User: A tryptophan beside a pair of closely spaced cysteines marks the binding site on this thiol-disulfide isomerase from Candidatus Kinetoplastibacterium. What makes a 69-residue minibinder better against it?

The target is: MLLYPNKDKLLNKEKDCYLILCFCADWCNTCRQYKQKLSILSDQLKRHMFYWIDIEDNYEFIGDEDIINFPTLLVQIDKKTVFYGNIDSNIDHLSMVIKTISIDSNHIKTKLPNVWKMLEL

The starting binder is: SQRARERSELNAFRARMYYLKNQLEAGEISEAEFEEAVEELLERLRAAAAGWKHISVEEAERLLFSPLQ

Co-folded model of the target and the binder:
Amino acid sequence: MLLYPNKDKLLNKEKDCYLILCFCADWCNTCRQYKQKLSILSDQLKRHMFYWIDIEDNYEFIGDEDIINFPTLLVQIDKKTVFYGNIDSNIDHLSMVIKTISIDSNHIKTKLPNVWKMLEL
Amino acid sequence: SQRARERSELNAFRARMYYLKNQLEAGEISEAEFEEAVEELLERLRAAAAGWKHISVEEAERLLFSPLQ
Repeated sequence: MLLYPNKDKLLNKEKDCYLILCFCADWCNTCRQYKQKLSILSDQLKRHMFYWIDIEDNYEFIGDEDIINFPTLLVQIDKKTVFYGNIDSNIDHLSMVIKTISIDSNHIKTKLPNVWKMLEL
Repeated sequence: SQRARERSELNAFRARMYYLKNQLEAGEISEAEFEEAVEELLERLRAAAAGWKHISVEEAERLLFSPLQ
């Protein structure tokens, strides 16, 4: 299920899952089409928590980053960032990212805030 | 912090500005449509920045048009 930061908070038992944030905007045509594809994928992947981050509605998640290309993904495992960047809007690229990352992947530093803390209950 | 929230909000405005520039360069909007959208964006920025403590309205307007960091 596609989740939203204003409505859906992380519970304690969900803290061992993969966290996937998609940064996008309503005024971007690519984002509107991608949202539908992402929702379908999120229903297939039960161990992953997919959050839709609208850069205007949820601007607090941007921090010091310039997020200007959409979609932009943040993927965290065990609160560690294992992917951050712009990806192609073809949903197969996200599926490839998910398939190739692990807790042993290199950790990436970003200028984003502590998104895990912002989402937890 | 309030400083961090103001910078986050400003960066959201900057994202919209760069998206509009890209639409213009790609021919997806006309110059008239671009100018109207930028004026609307500036009005929204001024309204938001009027309540900020750390970034002035004048600095926010300057930063809206500044290059990517």

Model: The site combines that tryptophan with a tyrosine, several isoleucines and an acidic loop. All structures and binding changes here come from computational prediction, not laboratory measurement. Each mutant is built on and compared with the reference, the best binder so far.

User: Binder Tyr18, in the first helix, rests against target Ile68. Is Tyr18 to His predicted to strengthen binding?

Model: No, predicted binding gets much weaker. Histidine still meets Ile68, but binder Leu68 loses target Asp66. The smaller, more polar ring may cover the isoleucine less well.

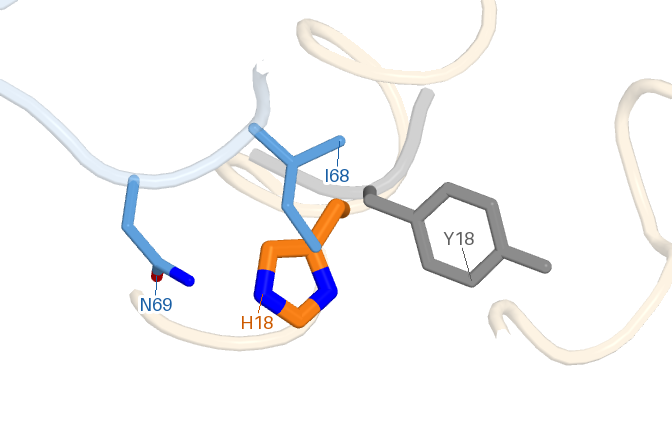
Tyr18 to His, with the old side chain in gray, the new in orange, and target Ile68 and Asn69 in blue. Only one of the repeated predictions is pictured each time, with dashes for its possible hydrogen bonds; the discussion ignores those that don't recur across predictions.

User: Binder Arg7 forms a salt bridge with target Asp64. How does Arg7 to Gly compare with the reference?

Model: Its predicted affinity falls far short. Glycine makes no steady contact, and several other contacts rearrange. Beyond removing the bridge, it probably destabilizes the first helix.

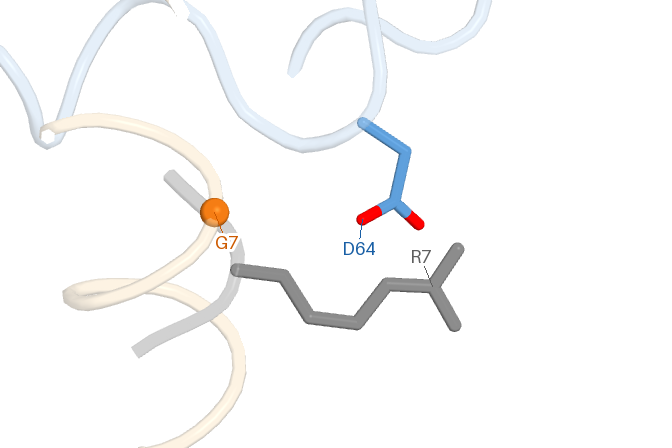
Arg7 to Gly beside target Asp64.

User: Binder Glu9 lies against target Tyr59. Does Glu9 to Arg make a weaker binder in the model?

Model: No, a stronger one is predicted, and it becomes the reference. Arginine also lies against Tyr59, so the gain may come from removing a negative charge near an acidic surface.

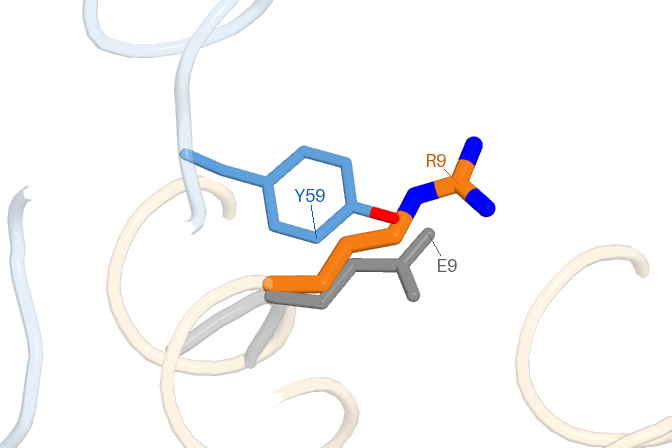
Glu9 to Arg beside target Tyr59.

User: Binder Ala15 only grazes target Trp27, Ile55, Ile67 and Ile68. Does Ala15 to Met disrupt the modelled association?

Model: Yes, severely. Methionine reaches target Ile55, Ile62 and Ile67, but binder Arg14 loses its salt bridge to target Asp66, and binder Ser8 leaves target Glu60. The extra bulk may wedge the helix out of position.

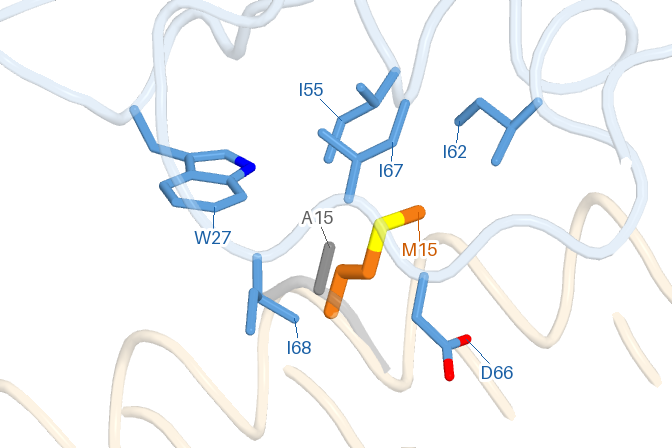
Ala15 to Met among target Trp27, Ile55, Ile62 and Ile67.

User: Binder Tyr18 still touches target Ile68. With Arg9 in place, is Tyr18 to His expected to bind more tightly?

Model: No, computed binding is weaker. Histidine keeps the contact and binder Ala15 joins it, while binder Ser8 loses target Glu60. Ile68 seems to prefer the larger ring in both backgrounds.

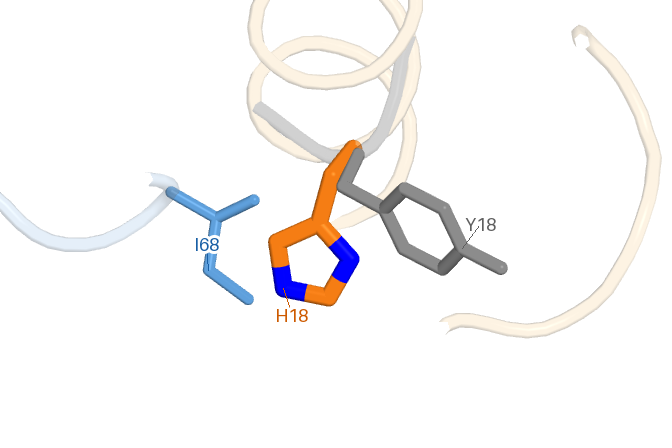
Tyr18 to His beside target Ile68.

User: Binder Arg9 leans on target Tyr59. Does Arg9 to Phe strengthen the predicted hold?

Model: No, it is predicted to be far weaker. Phenylalanine keeps the Tyr59 contact, and binder Arg16 gains a salt bridge with target Glu56, so the contacts don't explain the drop.

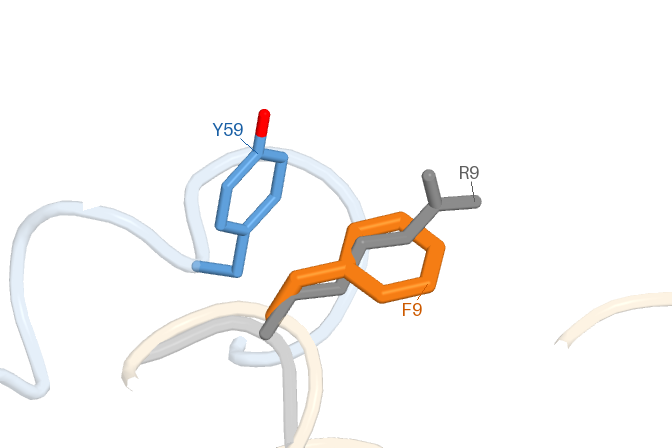
Arg9 to Phe beside target Tyr59.

User: Binder Ala12 sits just within reach of target Ile55, Tyr59 and Ile62. How does Ala12 to Leu compare?

Model: It falls far below the reference in predicted affinity, with no reliable placement on the target. There is probably too little room for leucine.

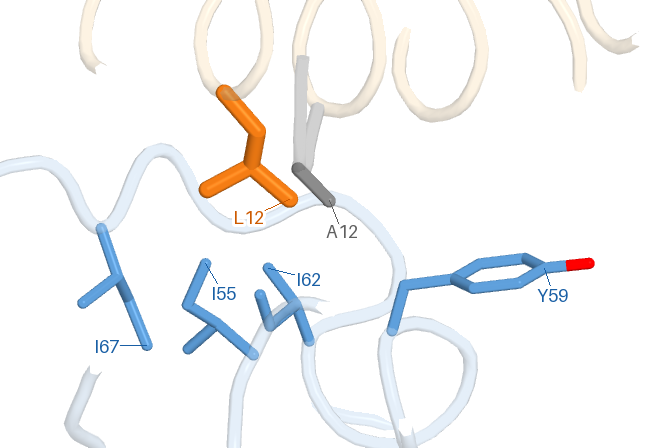
Ala12 to Leu among target Ile55, Tyr59, Ile62 and Ile67.

User: Binder Asn11 hydrogen-bonds to the backbone of target Gly63. Does Asn11 to His weaken computed binding?

Model: No, computed binding is stronger, and this mutant becomes the reference. Histidine nestles against target Asp64 and Glu65, hydrogen-bonding to Asp64, Asp66 and the Glu65 backbone. Binder Arg7 regains its bridge to Asp64, while binder Gln69 loses its bond to Asp66. Fuller engagement of the acidic loop likely explains the gain.

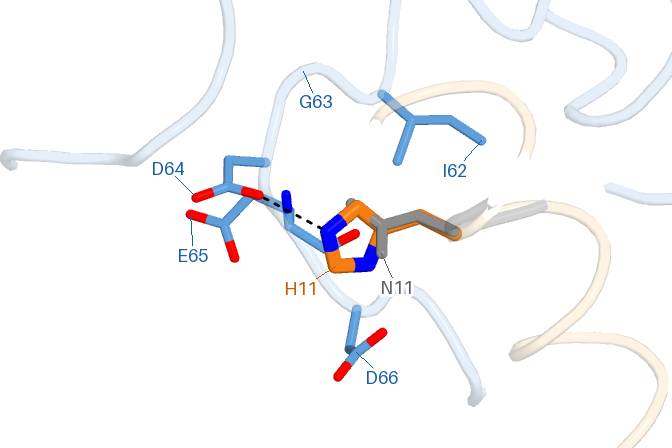
Asn11 to His along target Ile62 through Asp66.

User: Binder Pro67, in the third helix, has no lasting target contact. Is Pro67 to Val expected to disrupt association?

Model: No, predicted association improves, and the mutation is kept. Valine has no lasting contact either, but binder Tyr18 gains target Asp66, and binder Asn22 bonds to the backbone of target Ile68. Binder His11 shifts its bond with target Asp64 to the backbone, and binder Leu68 lets go of the target. Removing proline may relax the helix and help indirectly.

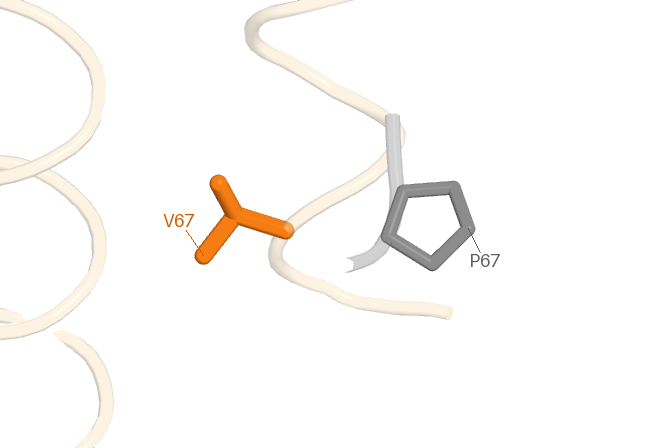
Pro67 to Val, with no target residue close enough to draw.

User: Binder Tyr19 covers target Trp27 and Cys28. Is the Tyr19 to Arg mutant predicted to bind more tightly?

Model: No, predicted binding is much weaker, and no dependable bound arrangement emerges. A long, charged side chain may suit this largely nonpolar patch poorly.

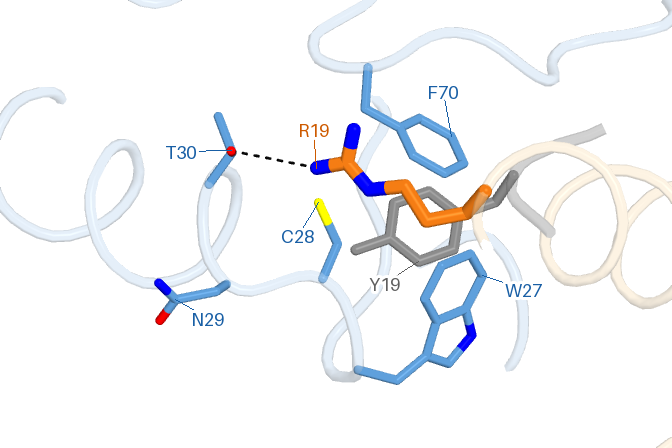
Tyr19 to Arg near target Trp27, Cys28 and Phe70.

User: Back at binder Arg9, against target Tyr59, does Arg9 to Lys strengthen modelled binding?

Model: No, it stays roughly where it was, so Arg9 remains. Lysine appears to serve similarly against Tyr59, although binder Arg44, in the second helix, loses its salt bridge to target Glu56.

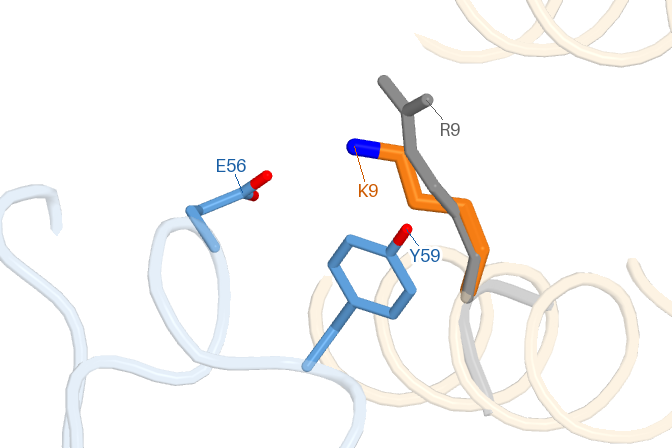
Arg9 to Lys near target Glu56 and Tyr59.

User: Binder Arg5 only brushes target Tyr59. How does Arg5 to Lys compare?

Model: It closely matches the reference in predicted affinity and is not kept. Lysine makes equally slight contact, as might be expected of a like-charged swap at the interface's edge.

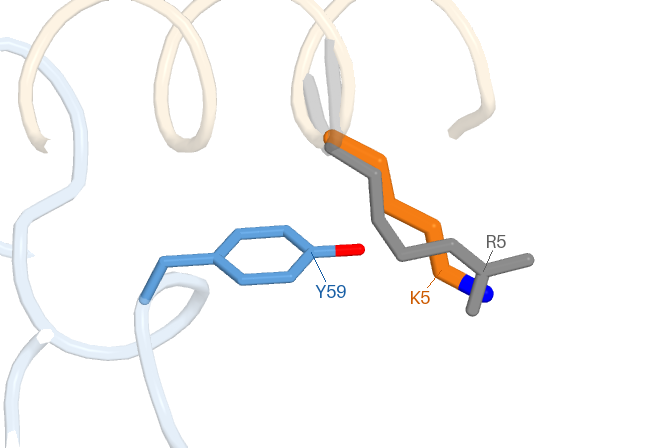
Arg5 to Lys near target Tyr59.

User: Does Tyr19 to Ser, removing the binder's ring from target Trp27 and Cys28, weaken predicted binding?

Model: No, it is about unchanged, and Tyr19 stays. Serine touches only Trp27. This suggests that arginine's trouble comes from what it adds, more than from losing the ring.

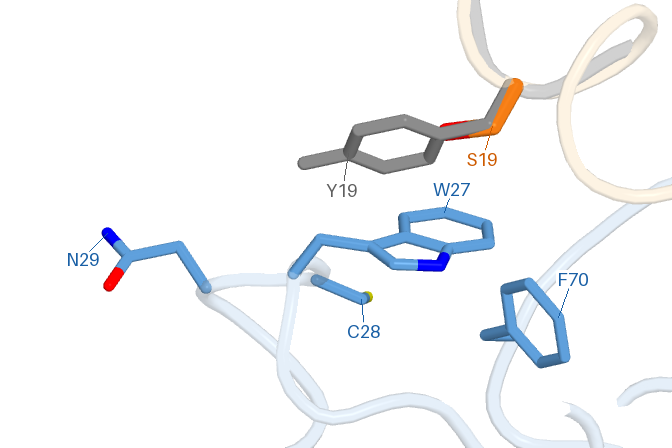
Tyr19 to Ser near target Trp27, Cys28, Asn29 and Phe70.

User: Binder Arg7 pairs with target Asp64. Does Arg7 to Lys disrupt the computed association?

Model: No, it is essentially unaffected, and Arg7 stays. Lysine only skims target Gly63 and Asp64, and binder Arg44 loses target Glu56. The Asp64 bridge therefore looks dispensable in this reference, which supports a helix effect for glycine.

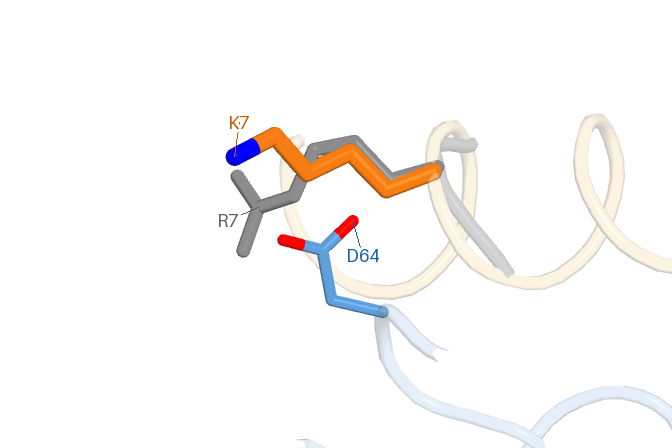
Arg7 to Lys beside target Asp64.

User: Binder Arg16 lies along target Trp27. Is the Arg16 to Glu mutant expected to bind more tightly?

Model: No, predicted binding is weaker. Glutamate touches Trp27 and hydrogen-bonds to target Asn29, but the binder sits differently. Repulsion from nearby target Glu56 may drive the move.

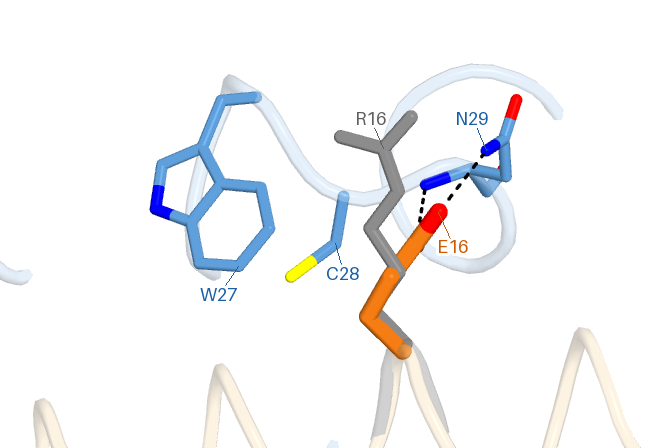
Arg16 to Glu near target Trp27, Cys28 and Asn29, with the old binder laid onto the new pose.

User: At that same contact with target Trp27, does Arg16 to Gln strengthen the predicted hold?

Model: No, it stays about level, so Arg16 remains. Glutamine keeps the contact, and binder Tyr19 gains a hydrogen bond to the backbone of target Asn29. A positive charge seems optional here.

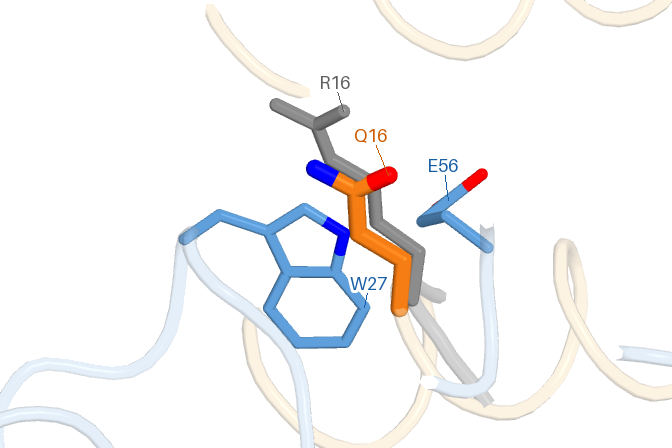
Arg16 to Gln near target Trp27 and Glu56.

User: How does Tyr19 to Trp, enlarging the binder's ring over target Trp27 and Cys28, compare?

Model: Its computed affinity is close to that of the reference, which stands. Tryptophan keeps both contacts and adds target Phe70, but extra coverage apparently brings little.

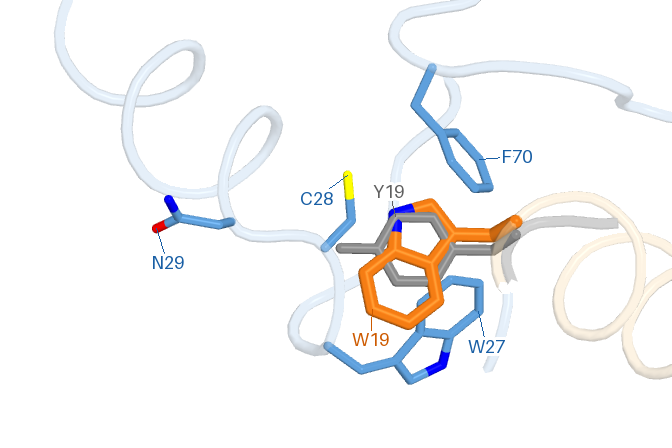
Tyr19 to Trp near target Trp27, Cys28, Asn29 and Phe70.

User: Does Arg9 to Asn, shortening the binder side chain against target Tyr59, make a weaker binder in the model?

Model: No, predicted binding is about the same, and Arg9 stays. Asparagine still touches Tyr59. With glutamate and phenylalanine both faring worse, this position seems to favor polar side chains without negative charge.

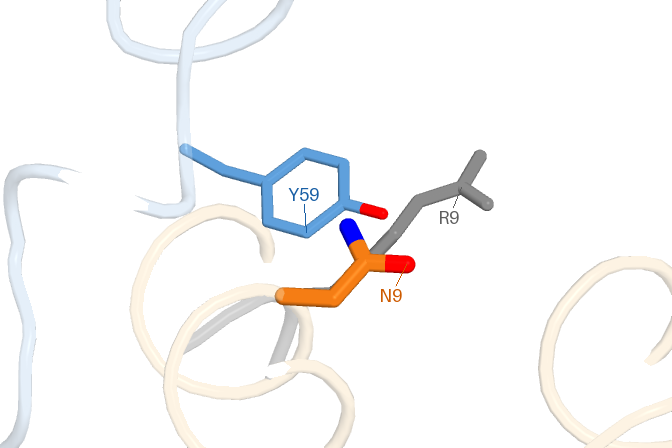
Arg9 to Asn beside target Tyr59.

User: Which design is best overall?

Model: The one combining Glu9 to Arg, Asn11 to His and Pro67 to Val, which is predicted to bind far better than the starting binder, with a confidently modelled interface.

Its sequence is: SQRARERSRLHAFRARMYYLKNQLEAGEISEAEFEEAVEELLERLRAAAAGWKHISVEEAERLLFSVLQ

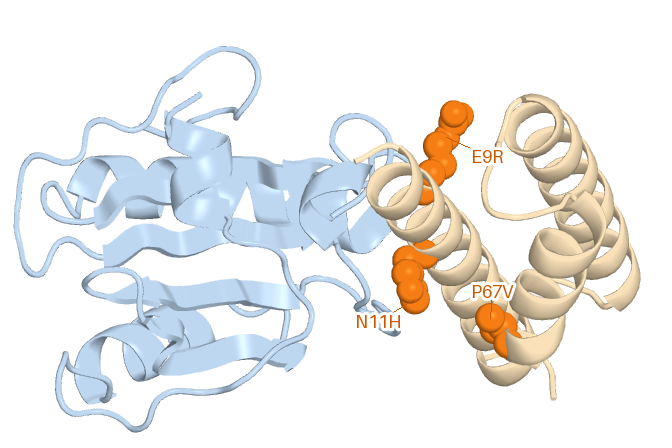
The final complex, with the target in pale blue, the binder in pale orange and side chains that differ from the start as orange spheres.

User: What does this target want from a binder?

Model: The predictions favor an interface carried mainly by the binder's first helix. Along the target's acidic loop, they favor hydrogen-bonding and basic side chains: binder His11 across Asp64 to Asp66, flanked by binder Arg7 and Arg14. Target Ile68 takes a large ring from binder Tyr18 and a backbone hydrogen bond from binder Asn22. Binder Ser8 and a polar, nonacidic residue at 9 meet target Tyr59, while binder Arg44 pairs with target Glu56. Target Trp27 accepts arginine or glutamine at binder position 16, and tyrosine, serine or tryptophan at 19.

Elsewhere in the binder, the predictions favor keeping Ala12 and Ala15 small and having valine rather than proline at 67. They disfavor glutamate at 9 or 16, phenylalanine at 9, glycine at 7, histidine at 18 and arginine at 19.